The target is the peptidase M12B domain of human ADAMTS16 (a disintegrin and metalloproteinase with thrombospondin motifs 16).

Target sequence: LNVETLVVVDKKMMQNHGHENITTYVLTILNMVSALFKDGTIGGNINIAIVGLILLEDEQPGLVISHHADHTLSSFCQWQSGLMGKDGTRHDHAILLTGLDICSWKNEPCDTLGFAPISGMCSKYRSCTINEDTGLGLAFTIAHESGHNFGMIHDGEGNMCKKSEGNIMSPTLAGRNGVFSWSPCSRQYLHKFLSTAQAICLADQP

Starting minibinder sequence: QYYRKGNISLEEVQDFSRFLLGIGFRTIPMTPDERQALETATRYFFRKNGFSEKEFKEFWKAVQ

This is the structural model for those sequences.
């Protein structure tokens, strides 16, 4: 299965890395994300294909990127939906990488790493994630938020998997013993999502 | 729904870093720019989790 992915880097992240360094940095992170999706515990064959890389140097009409996770996700999801079909190209999934510290609701503490709609993959308005650039940890965040778009729910929230095992869909990046795999719950959620009509976009040939 | 950073220890940052760097070092021969990107990403990971440049440098030297 192929996920044709658009990657968008915000202005703050561009400022943090500089134009000449950012592309190599992003592609290096995405290689690690690809390896996480190749881990045998996922129970499927998910290929991530980058079909676009947008480096934002200026504010964009209709795109509000702020420390407020809910507002930023909603704005990004709507903005990226307007890109589909404009030049005859399409993407199955859009990923925002931000250099801002993102916060959930009270702006304190700003400890949110990422945010995404659940089961949004292949949906025009919901196949989107936001991810805070934390260096190497960004690879885990991208995998985690993409997992939400694939219908995965946090370990320990409405299922029998334990968040304390530190699998990718744990609610926090605070693992024990460095476990870096997908839980049986995540595998089950993925299988269920892939059996839906919505998942048809992932069967498209490059 | 919100993915959060927890109180991650230095040992956990080092373990996560070793795992990911193992992927990065194995996947392709590294250009100088790619090696620099891995170092930059690793340094930033330490800093974002509250660890010093000294702690990063000691780790980086050990994994070379």

All structures and binding effects described here were computed, and none was measured.

The first candidate combined R4K, K5A and Y44I, and was probably a poorer predicted binder than the start, which remained the working design. In the binder's N-terminal loop, position 4 lost its backbone hydrogen bonds to target Pro171 and Leu173, and position 5 lost its bond to target Asp111. On helix 2, Ile44 exchanged target Asp133 for Tyr25. Looser loop pairing was a plausible cost, though this candidate could not separate the substitutions.

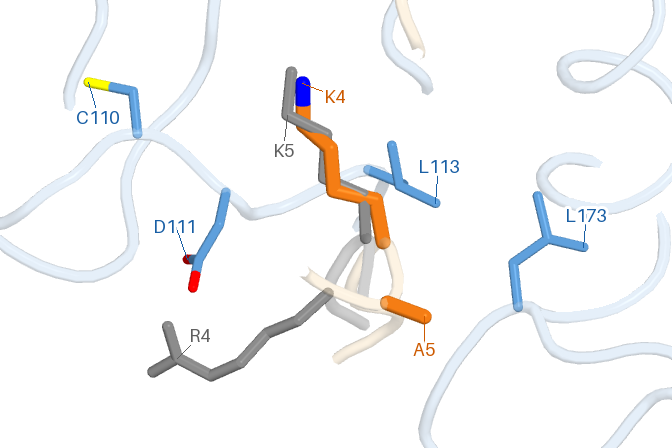
R4K and K5A near target Asp111, Leu113 and Leu173, with the old binder overlaid on the new pose, old side chains gray, new ones orange and target residues blue. Each close-up shows one of several predicted models, with close polar atoms joined by dashes; the text counts only contacts that most of the models share.

R4Y, F16W and Y44N together made a far poorer predicted binder. Originally, binder Arg4 had rested against target Asp111, Phe16 against target Phe140, Leu173 and Phe180, and Tyr44 against target residues 133 to 135. The variant could not be placed reliably, so there were no new contacts to interpret.

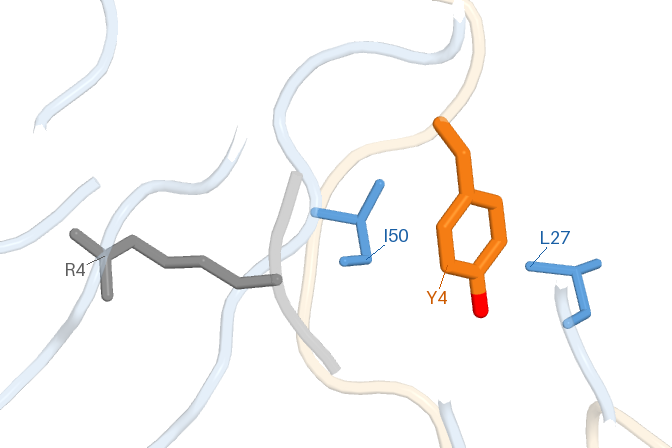
R4Y with target Leu27 and Ile50, the old binder overlaid on the new pose.

With R4K, F19V and T42A, predicted binding was about the same, and the working design stood. Binder Lys4 kept the backbone bonds to target Pro171 and Leu173 and formed a salt bridge with target Asp111. On helix 1, Val19 retained target Phe180 but lost Leu36, while Ala42 on helix 2 still reached target Leu136.

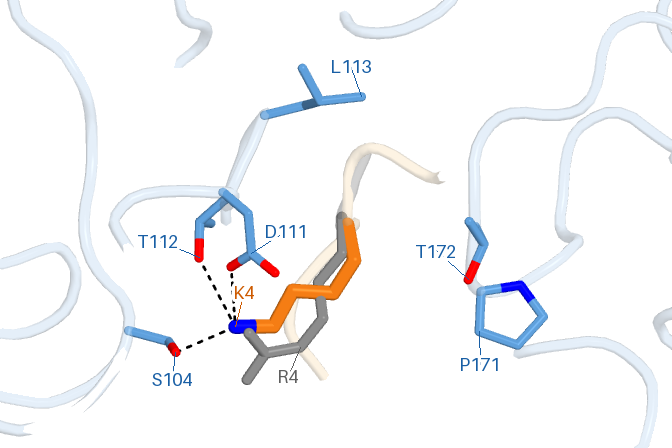
R4K among target Ser104, Asp111, Thr112 and Pro171.

K5A alone probably gave a poorer predicted binder and was dropped. Binder Lys5 had lain against target Leu113 and paired its backbone with target Asp111, whereas alanine did neither and met target Ala174. Since alanine can make the same backbone bond, the long lysine side chain may have helped hold the loop in position.

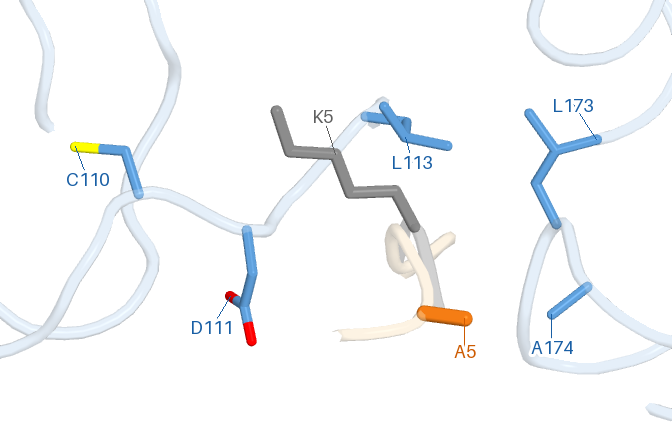
K5A near target Asp111, Leu113 and Ala174.

R4K by itself produced a comparable predicted binder and was not adopted. Like arginine, binder Lys4 paired its backbone with target Pro171 and Leu173, and it formed salt bridges with target Glu108 and Asp111. Either flexible, positive side chain seemed to suit this acidic patch.

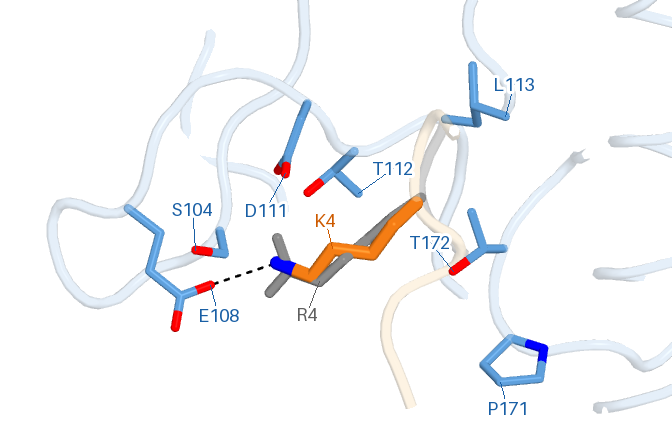
R4K beside target Glu108, Asp111 and Pro171.

A poorer predicted binder came from S17I, so serine stayed. This helix 1 position went from grazing target Leu136 to packing against it, but binder Phe45 lost that same leucine and binder Phe19 lost target Leu36. The branched side chain may have crowded a surface the binder already covered.

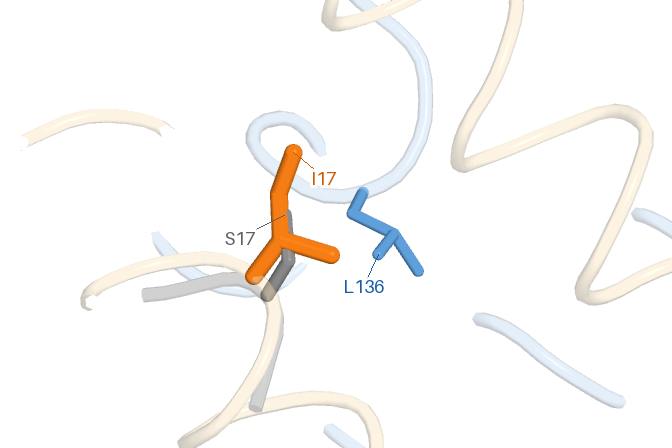
S17I next to target Leu136.

The candidate carrying Q1Y, T42F and K48T was a far poorer predicted binder. Binder Tyr1 added contacts with target Ser104 and Thr112, and Phe42 remained on target Leu136, although binder Leu21 lost it. Binder Thr48 kept target Thr134 but lacked lysine's salt bridges to target Asp101 and Glu132. Lost charge pairing and crowding were both possible causes, and neither was tested alone.

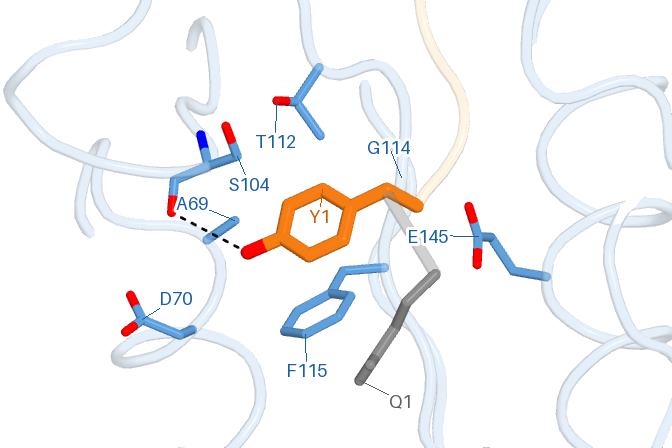
Q1Y with target Ser104, Thr112 and Phe115.

Y3M left predicted binding essentially unchanged, and tyrosine was retained. Binder Met3 preserved the backbone bonds to target Leu113 and Gly114 and most of the surrounding packing, giving up target Pro171 and Thr172 while gaining Phe140. That suggested a sizeable hydrophobic side chain could serve here without an aromatic ring.

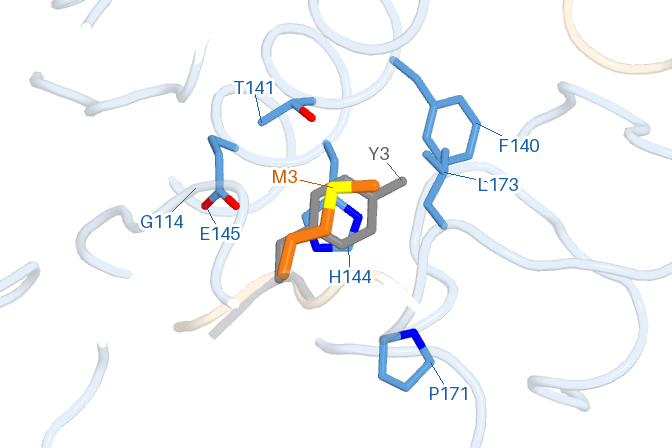
Y3M among target Phe140, Thr141, His144 and Leu173.

Pairing I23L with Q36R made neither a better nor a poorer predicted binder, and the start remained the working design. Binder position 23 shifted along a target helix, from Met32 and Ala35 to Ala35 and Leu36, apparently an even hydrophobic trade. Binder position 36 had no lasting contact as either glutamine or arginine.

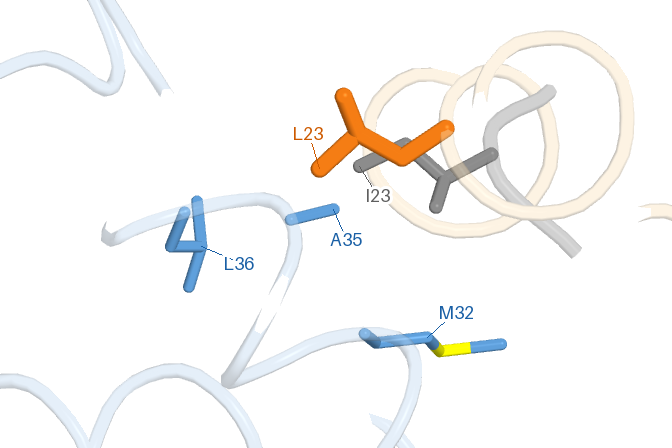
I23L against target Met32, Ala35 and Leu36.

R4F yielded a far poorer predicted binder. Binder Arg4 had engaged target Asp111, Pro171 and Leu173, but phenylalanine left no trustworthy bound arrangement. Taken with the tolerated lysine and the earlier candidate containing R4Y, this suggested that an uncharged aromatic ring fitted badly beside the target's acidic patch.

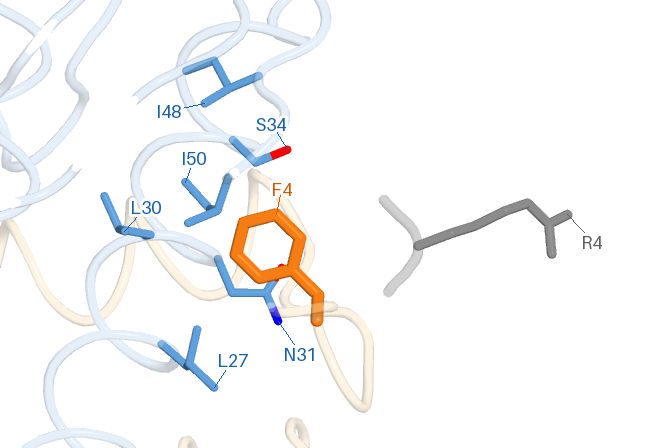
R4F with target Leu27, Leu30, Asn31 and Ile50, the old binder overlaid on the new pose.

The A37Y candidate was probably a poorer predicted binder and was set aside. On helix 2, alanine had touched target Thr24, and tyrosine extended to target Asn21 and Tyr25 as well. The broader contact did not explain the result, though a ring may be awkward where helices approach closely.

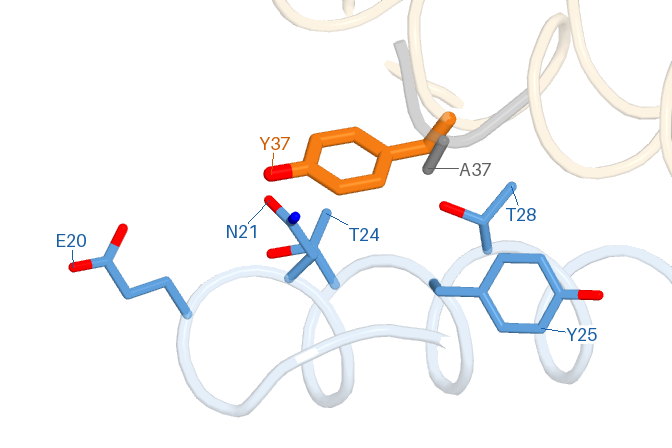
A37Y near target Asn21, Thr24 and Tyr25.

Y44I on its own made a better predicted binder and became the working design. Binder Ile44 kept target Thr134 and Gly135 and swapped target Asp133 for Tyr25, while binder Gly6 gained a backbone bond to target Leu173. A compact hydrophobic group against an aromatic ring plausibly fitted better than tyrosine beside an aspartate. In the first candidate, K5A had perhaps masked this benefit.

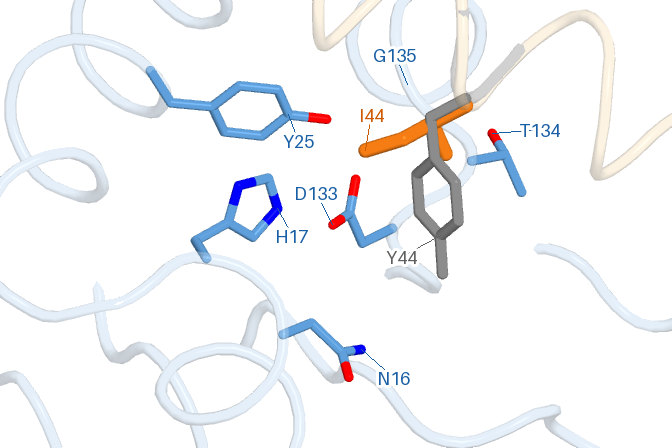
Y44I with target Tyr25, Asp133, Thr134 and Gly135.

Adding I23L, G24A and I28M to that design gave a slightly better predicted binder, and all were carried forward. Binder Leu23 again moved from target Met32 to Leu36, but now Ala24 covered the methionine, which glycine had only brushed. In the binder's connecting loop, Met28 reached target Thr28 and Asn31, whereas isoleucine had no steady partner. Fuller coverage of this target helix may have helped, though no single substitution could be credited.

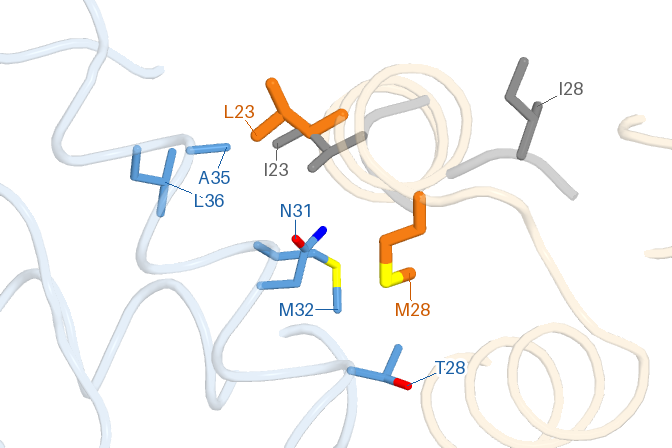
I23L and I28M along target Thr28, Asn31, Met32, Ala35 and Leu36.

D15T with S17I resulted in a slightly poorer predicted binder, and neither was kept. Glancing contacts became closer ones, binder Thr15 with target Phe180 and binder Ile17 with target Leu136. However, binder Phe19 and Leu20 lost target Phe140, and binder Thr42 lost target Leu136. As with S17I alone, new packing appeared to displace existing packing.

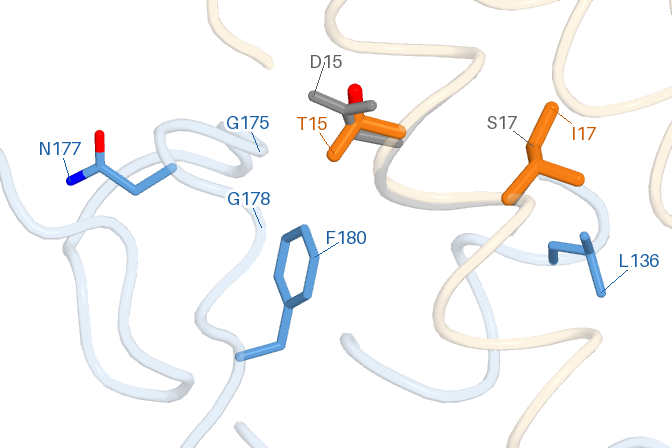
D15T and S17I with target Leu136 and Phe180.

F16I and E34V together made a slightly better predicted binder, which became the working design. Binder Ile16 kept phenylalanine's partners, target Phe140, Leu173 and Phe180, and added target Gly175. Binder position 34 only skimmed target Thr24 and Thr28 before and after. The hydrophobic patch evidently accepted an aliphatic side chain, but the gain could have come from either substitution.

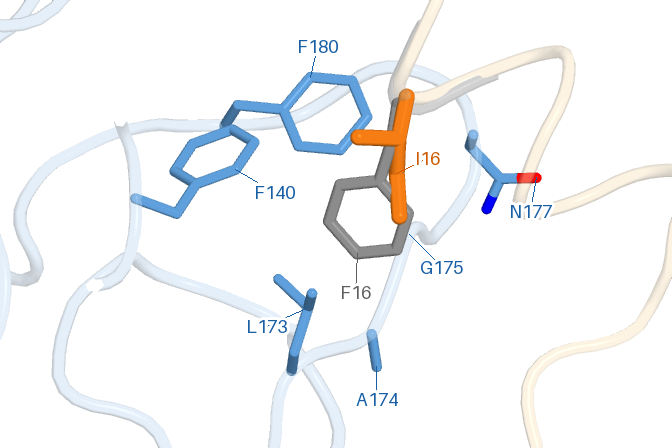
F16I among target Phe140, Leu173, Gly175 and Phe180.

That design was the best overall. It carried F16I, I23L, G24A, I28M, E34V and Y44I, and was a far better predicted binder than the start, with a confidently modelled interface.

Final sequence: QYYRKGNISLEEVQDISRFLLGLAFRTMPMTPDVRQALETATRIFFRKNGFSEKEFKEFWKAVQ

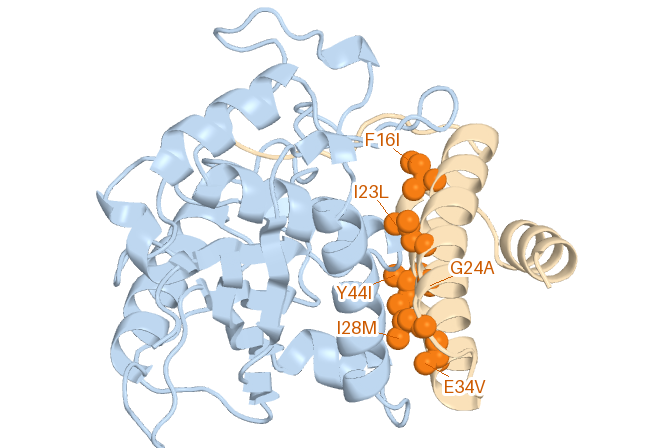
The whole final complex, with the target pale blue, the binder pale orange and side chains that differ from the start as orange spheres.

For this target, the predictions favored a binder loop that paired its backbone with target Asp111, Leu113, Gly114, Pro171 and Leu173. That loop did best with tyrosine or methionine at position 3, arginine or lysine at 4, and lysine at 5.

On helix 1 and the following loop, they favored hydrophobic side chains: binder Ile16, Phe19 and Leu20 around target Phe140, and binder Leu23, Ala24 and Met28 along the target helix from Thr28 to Leu36. Helix 2 did best with alanine at 37 and isoleucine at 44, the only substitution that helped in isolation. The best design also kept binder Ala41 and Phe45 against target Leu136, although neither was varied, and binder Lys48 opposite target Asp101 and Glu132.

The predictions argued against an aromatic residue at binder position 4, isoleucine at 17 and, less firmly, alanine at 5 or tyrosine at 37. The combination of Q1Y, T42F and K48T was also strongly disfavored. Extra contact at the substituted position did not reliably improve predicted binding, especially when other binder residues lost theirs.